The target is the RNA 2',3'-cyclic phosphodiesterase of Paenibacillus.

Target sequence: MSDHKVRLFTAVRIPDEIKNKLHQWMEHHKDQLPFRNRTHQEDYHITLQFLGDTEPAVMDKLHEALQEAANHVQPFPLKIGEPGIFGSDQAPRVLWRGLEGELDSLFSLQQSIVQSTIPLGFVPEDRPYRPHITTARKFNHGSFNLNELMSGVWDDTWLVEEFVLYKTNMGQKPMYELIEKYEL

Starting minibinder sequence: MRYRFYARELRRVLRRFPNNPEMARALEALIELARQGRLAEAAGDPELAEAYEYFEIVLADDLGGPPEDDE

Predicted starting complex, target first:
Amino acid sequence: MSDHKVRLFTAVRIPDEIKNKLHQWMEHHKDQLPFRNRTHQEDYHITLQFLGDTEPAVMDKLHEALQEAANHVQPFPLKIGEPGIFGSDQAPRVLWRGLEGELDSLFSLQQSIVQSTIPLGFVPEDRPYRPHITTARKFNHGSFNLNELMSGVWDDTWLVEEFVLYKTNMGQKPMYELIEKYEL
Amino acid sequence: MRYRFYARELRRVLRRFPNNPEMARALEALIELARQGRLAEAAGDPELAEAYEYFEIVLADDLGGPPEDDE
């Protein structure tokens, strides 16, 4: 039964006031955003490690590994960077916001998590980590011009003091369920 | 062609389902459609549509920033 396995990933949560600002930015530009899927306001996040299908029997050791990973990094500030895309300039697959602030600490946190989960069988990705906040996907027909969406780096700095384990609930809005928090 | 990129990314997701044969079979079928340039047909296939949606979400959020489809 698939209900005994859970689809998990680790992430940094976005403060509610910044999620609201992201939502308002998307609403302001909605006529310039030919995407069939906009990320639900409560679902904005920064992915750290995709874990995928995880057995319930692994969960206790997973919590221990993630808490150990958290112990290697001190709280650090982040802020929202410029928008960007994955895919072609004319028909991007994904629209996202970048990140600024103490990026070395964010990369260290991501690496610590990846290293701590190796003994549990989670395979590291073989390419660089590119932190971002997905805001839209599934490009529809139409014109797209990233330059019309530029808003600069936002001054709203927040302190990252935790990361979380999320469960993906396909078909729900919001889609991501908080399973556990790990304090830095 | 983008089908090599999608097949590669689908294989990255597949390795997260070593003990879920139903999901693994769906992802393998998606890989074959991707190799044929027919991946978009999965959205209309009730056997594959959820796995395809999950793959698109993971590709957007979790696998990092792929190149602009360069190999």

Every structure and every effect on binding described here was predicted by computation, not measured.

The first design changed the binder's Glu9 to Arg and Asn20 to Leu. Glu9, in helix 1, had formed a salt bridge with the target's Arg127, and Asn20, in the following loop, a hydrogen bond with its Asp53. The pair was predicted to be very harmful. No reliable binding pose emerged, perhaps because both polar links were removed at once.

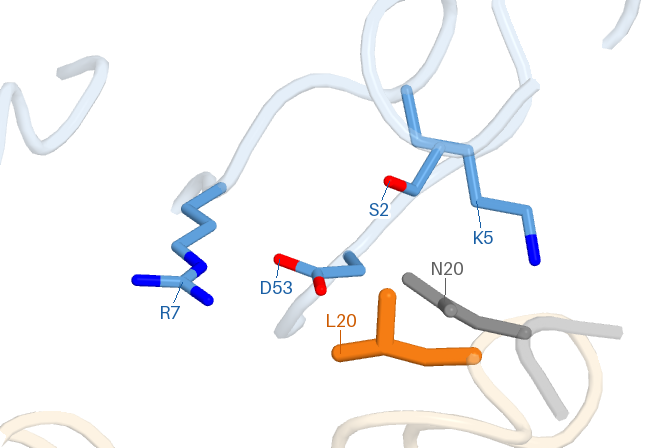
Asn20 to Leu near the target's Ser2, Lys5, Arg7 and Asp53, with the old side chain gray, the new one orange and target residues blue. The close-ups each come from a single predicted structure, whose polar contacts are dashed; some don't hold up in repeat predictions, and the text doesn't count them.

The next design combined Arg15 to Leu, Glu50 to Ile and Pro67 to Ile. Arg15 had grazed the target's Val123, and Pro67 had no regular partner. Glu50, in helix 4, had paired with the target's Arg7 and rested against its Met170. These substitutions were expected to reduce affinity. Leu15 and Ile67 made no lasting contacts, and Ile50 only brushed Arg7 and Met170, so the lost salt bridge was a plausible cause.

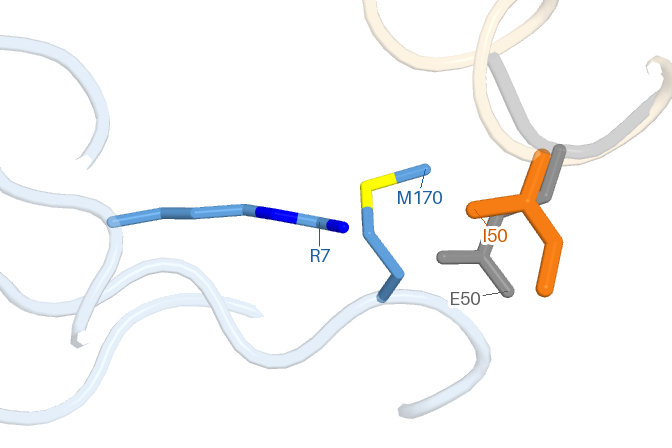
Glu50 to Ile beside the target's Arg7 and Met170.

A single substitution, Ala40 to Glu, altered a helix 3 position that lay clear of the target. It was predicted to be helpful, and this design became the current lead. Glu40 also made no contact. The binder's Arg16 gained packing against the target's Phe122, but the contacts did not clearly explain the benefit.

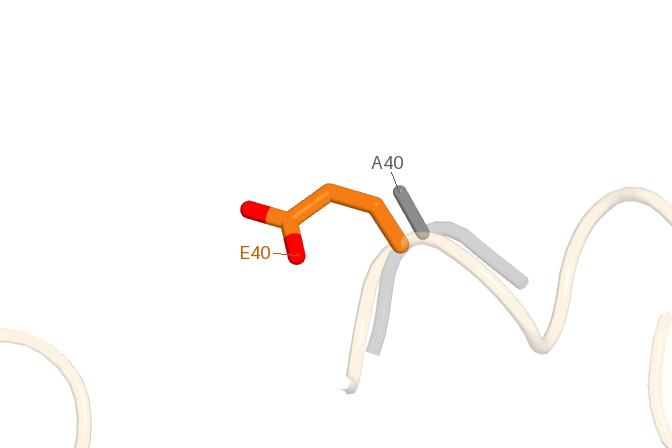
Ala40 to Glu, with no target residue close enough to draw.

Arg16 to Tyr was then paired with Asp70 to Glu, in the free tail. From helix 1, Arg16 had lain against the target's Phe50, Leu51, Gly52 and Phe122, hydrogen-bonded to the backbone of Phe50 and Val123, and formed a salt bridge with Glu125. The design was expected to enhance affinity and replaced the current lead. Tyr16 gave up those polar side-chain links but packed against Phe50 and Gly52 and kept a backbone hydrogen bond to the target's Asp53. The binder's Asp61 gained contacts with the target's His45 and Phe50. An aromatic ring may have suited this largely nonpolar patch, although Glu70, still unengaged, was not tested separately.

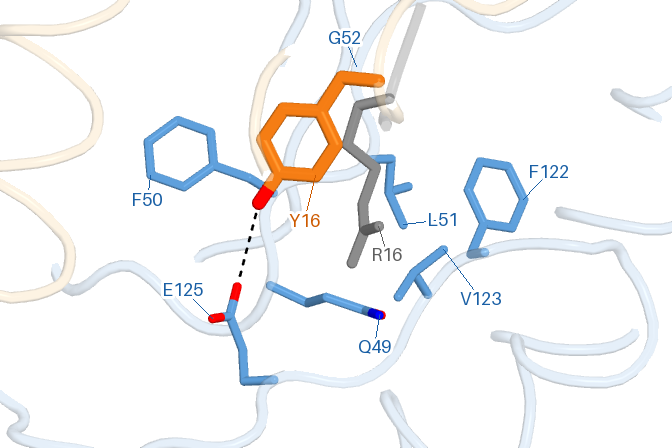
Arg16 to Tyr among the target's Gln49, Phe50, Leu51, Gly52, Phe122, Val123 and Glu125.

Glu56 to Trp replaced a helix 4 residue that had only skimmed the target's Arg137 and Lys138. It was predicted to be harmless, with no clear benefit, and was not kept. Trp56 lay against both residues and the target's Arg93, while the binder's Asn19 lost a hydrogen bond to the target's Glu55. The gains and losses may have canceled.

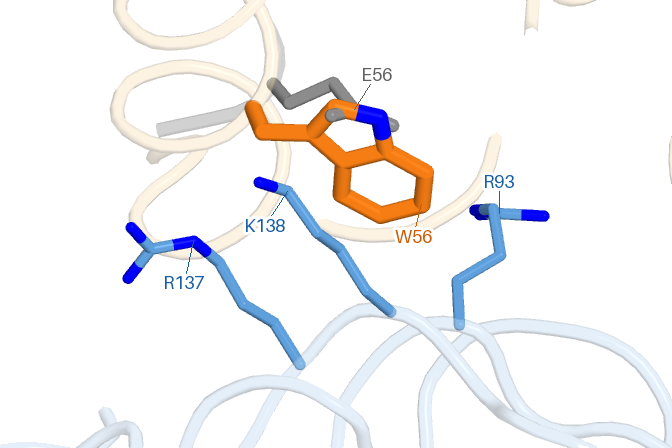
Glu56 to Trp beside the target's Arg93, Arg137 and Lys138.

Another design returned Tyr16 to Arg and changed Asp61 to His. Tyr16 had covered the target's Phe50 and Gly52. Asp61, in helix 4, had hydrogen-bonded to the target's His45 and Thr134 and touched Phe50. Affinity was expected to fall sharply. The binder shifted, Arg16 regained its salt bridge with the target's Glu125, and His61 bonded to His45 and Tyr176 while only packing against Thr134. Because earlier leads had tolerated Arg16, the size of the loss suggested that a ring fitted this polar site less well than a small carboxylate.

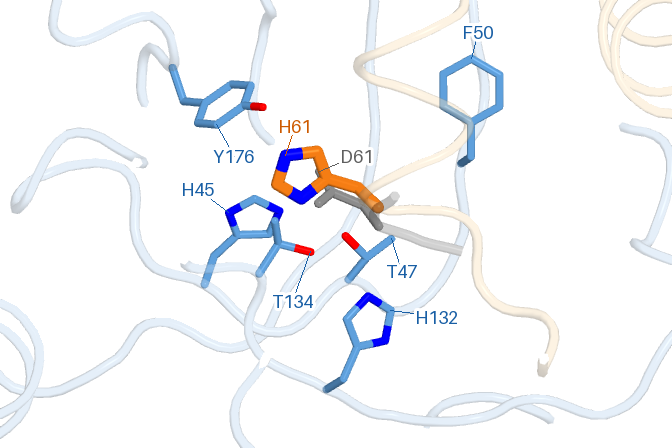
Asp61 to His among the target's His45, Thr47, Phe50, His132, Thr134 and Tyr176.

Tyr6 to Met and Arg12 to Tyr both fell in helix 1. Tyr6 had made glancing contact with the target's Arg93, and Arg12 a salt bridge with its Glu125. Together they were predicted to be strongly harmful. Met6 had no partner, while Tyr12 hydrogen-bonded to the target's Glu125 and Arg127. The binder moved, and its Tyr16 lost the backbone bond to the target's Asp53. Neutral hydrogen bonds may have been a poor replacement for the charge pair.

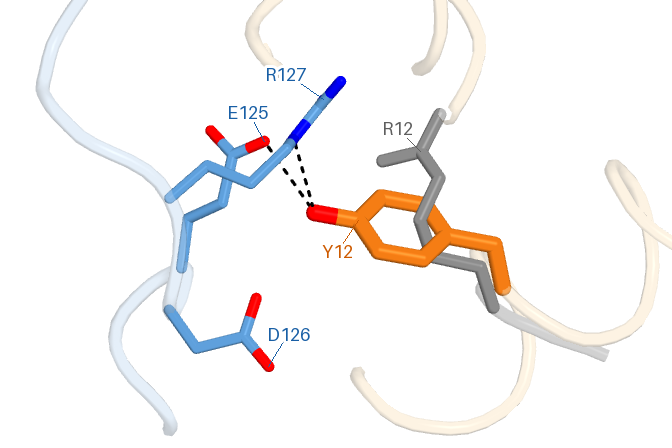
Arg12 to Tyr near the target's Glu125, Asp126 and Arg127, with the old binder laid onto the new pose.

Asn19 to His was tested with Leu59 to Ser. The loop residue Asn19 had hydrogen-bonded to the target's Glu55, whereas Leu59, in helix 4, had no consistent target contact. A large reduction in affinity was expected. His19 engaged the target's Lys5 instead, and Ser59 just reached its Arg93. These modest changes hardly explained the loss, though serine, a poorer helix former than leucine, may have weakened helix 4.

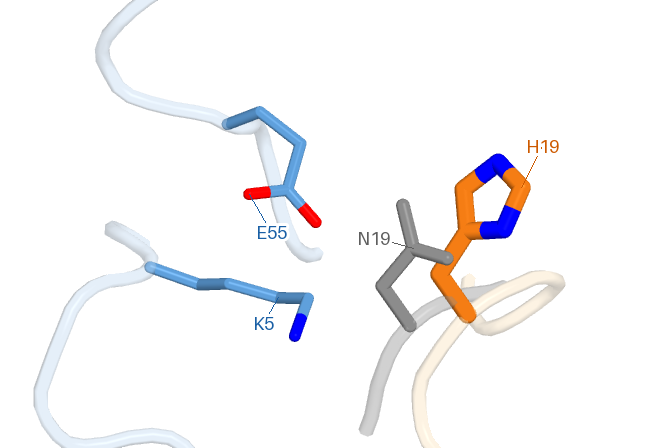
Asn19 to His between the target's Lys5 and Glu55.

Two charges were neutralized by Arg12 to Gln and Glu53 to Gln. Arg12 had paired with the target's Glu125, and Glu53, in helix 4, with its Arg137 and Lys138, while also touching Met170. This design was predicted to be very harmful. Gln12 kept a hydrogen bond to Glu125 and Gln53 stayed against Met170, but the salt bridges disappeared. Since glutamine preserved much of the reach of both residues, charge itself probably mattered at one or both sites.

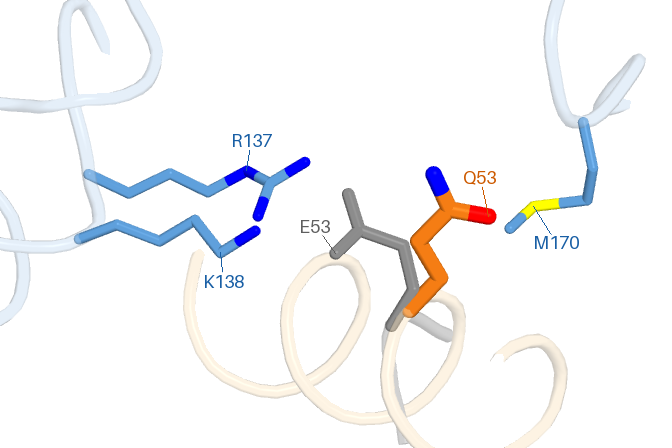
Glu53 to Gln beside the target's Arg137, Lys138 and Met170.

The following design made three substitutions: Glu9 to Arg, Leu63 to Pro and Asp69 to Glu. In the current lead, Glu9 only grazed the target's Arg127, Leu63 packed against it from the loop after helix 4, and Asp69 was free. The combination was expected to enhance affinity, and all three were carried forward. Pro63 nestled against the target's Thr47, Phe50, Glu125 and Tyr129 and made a backbone hydrogen bond with Arg130. Arg9 formed a salt bridge with the target's Asp126 despite the nearby positive Arg127, and Glu69 remained free. Proline may have fixed the loop in a well-fitting shape, but no substitution could be credited alone. Arg9 was evidently tolerated here, so the first design's loss may have come from Leu20 or the different background.

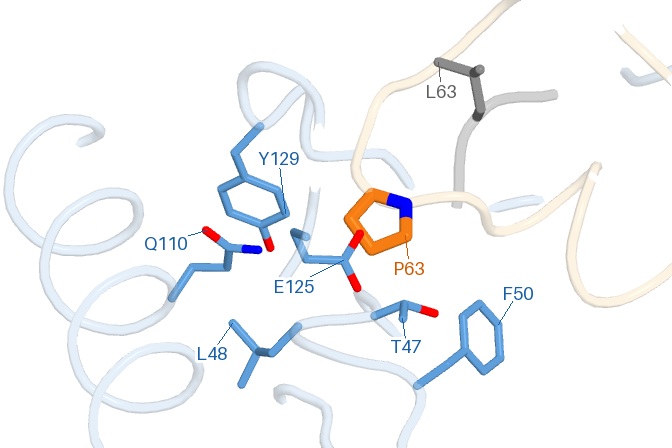
Leu63 to Pro among the target's Thr47, Leu48, Phe50, Gln110, Glu125 and Tyr129, with the old binder laid onto the new pose.

Leu27 to Ala was next combined with Gly65 to Pro. Leu27, in helix 2, had no target partner, while the backbone of the loop residue Gly65 had hydrogen-bonded to the target's Arg127. The pair was predicted to be severely harmful. Neither new residue held a contact, the pose shifted, and the binder's Arg9 lost its salt bridge to the target's Asp126. Proline, with its restricted backbone, may have distorted the loop.

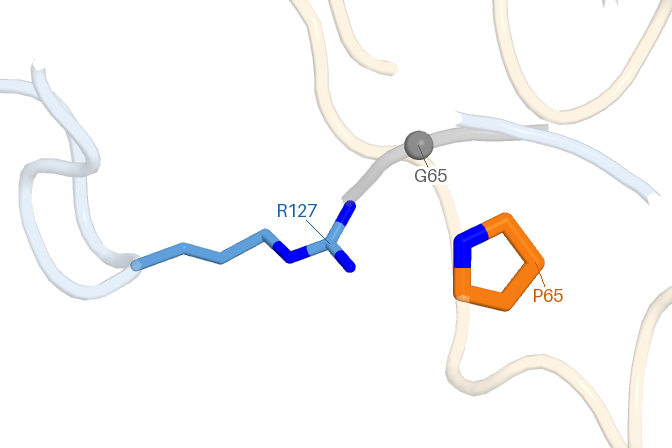
Gly65 to Pro near the target's Arg127, with the old binder laid onto the new pose.

Gly65 to Pro was also tested alone, at the same backbone link to the target's Arg127. It was expected to reduce affinity, though less severely. The link vanished, the binder moved, and its Ala60 lost contact with the target's Val94 and Thr134. This loop apparently accommodated proline poorly. The comparison also implied that Ala27 had added to the previous loss, perhaps by loosening the binder's own packing.

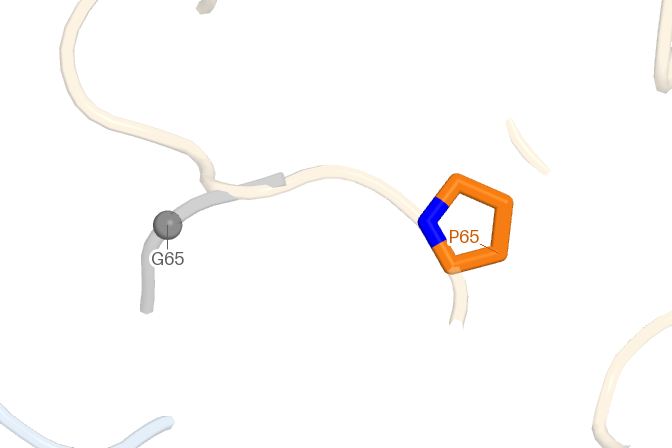
Gly65 to Pro, with the old binder laid onto the new pose and no target residue close enough to draw.

A further design joined Arg2 to Asn, Phe17 to Val and Leu27 to Ala. Of the old residues, only Phe17, just after helix 1, had touched the target, at Arg7 and Asp53. The set was predicted to be harmful. Val17 reached only Asp53, the other two stayed out of contact, and the binder's Arg9 again lost its bridge to the target's Asp126. The smaller side chains at 17 and 27 were both plausible causes.

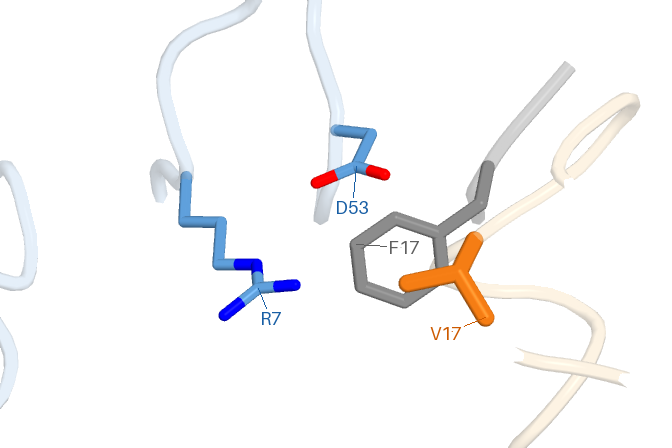
Phe17 to Val beside the target's Arg7 and Asp53.

Leu10 to Ala and Ala24 to Ser, at positions in helices 1 and 2 without target contacts, then accompanied Gly65 to Pro, at the link to the target's Arg127. Affinity was expected to drop steeply. None of the new residues engaged the target, and in the shifted pose the binder's Arg9 and Arg12 both lost contacts with the target's Asp126. The loss exceeded that for Pro65 alone, suggesting that one or both helix substitutions disturbed the fold.

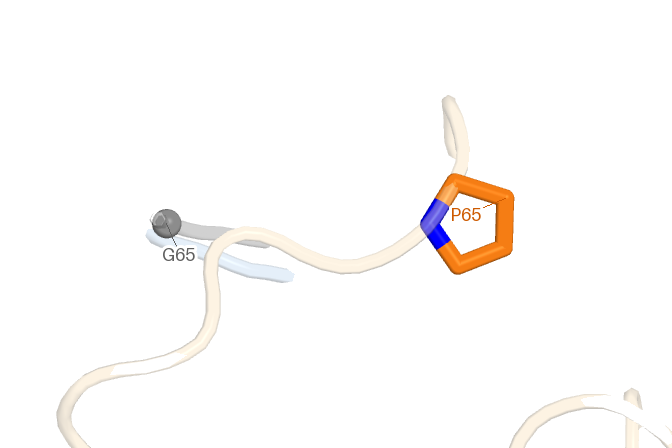
Gly65 to Pro, with the old binder laid onto the new pose and no target residue near enough to show.

Ala24 to Ser and Gly65 to Pro were also combined with Asp62 to Gly. Ala24 had no target partner, and Gly65 had bonded to the target's Arg127. The loop residue Asp62 had formed a salt bridge with Arg127 while lying near the like-charged Glu125. This design was predicted to be harmless but no improvement, so the current lead stood. Gly62 and Pro65 made only light contacts, including with the target's Phe86. The binder's Pro63 traded the target's Thr47, Phe50 and Tyr129 for packing against Arg127 and Arg130. A flexible glycine at 62 may have let the loop absorb a proline that was otherwise costly.

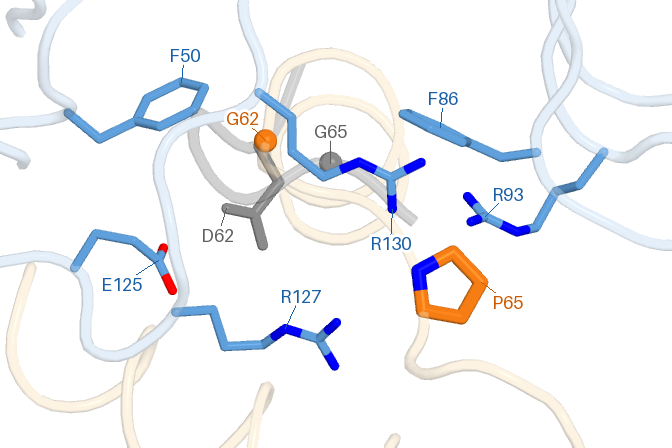
Asp62 to Gly and Gly65 to Pro near the target's Phe50, Phe86, Arg93, Glu125, Arg127 and Arg130.

The best design overall therefore carried Glu9 to Arg, Arg16 to Tyr, Ala40 to Glu, Leu63 to Pro, Asp69 to Glu and Asp70 to Glu. It was expected to bind far better than the starting design, with a confidently modelled interface.

Final sequence: MRYRFYARRLRRVLRYFPNNPEMARALEALIELARQGRLEEAAGDPELAEAYEYFEIVLADDPGGPPEEEE

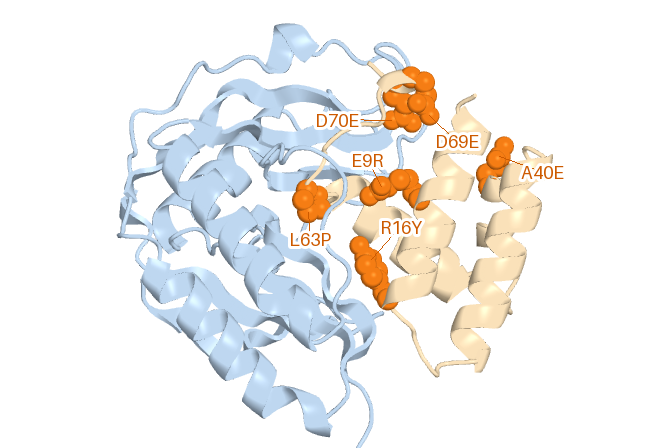
The final complex, with the target pale blue, the binder pale orange and side chains that differ from the start as orange spheres.

For this target, the predictions favored matched charges flanking a packed center. In helix 1, arginines at binder positions 9 and 12 faced the target's acidic Glu125 and Asp126. In helix 4, glutamates at 50 and 53 met its basic Arg7, Arg137 and Lys138. Around the target's Phe50, the favored binder had aromatic Tyr16, compact Pro63 and a small acidic Asp61 bonded to the target's His45 and Thr134. The binder's Phe17 and Asn20 held the target's Asp53, while Tyr54 and Ile57, never varied, covered its Met170.

The predictions argued against neutralizing positions 12, 50 or 53, enlarging 61, or shrinking helical leucines such as Leu27, even away from the interface. Most of these preferences rested on combined substitutions and were therefore tentative. Glycine was favored at 65, where proline was tolerated only in the design that also had glycine at 62.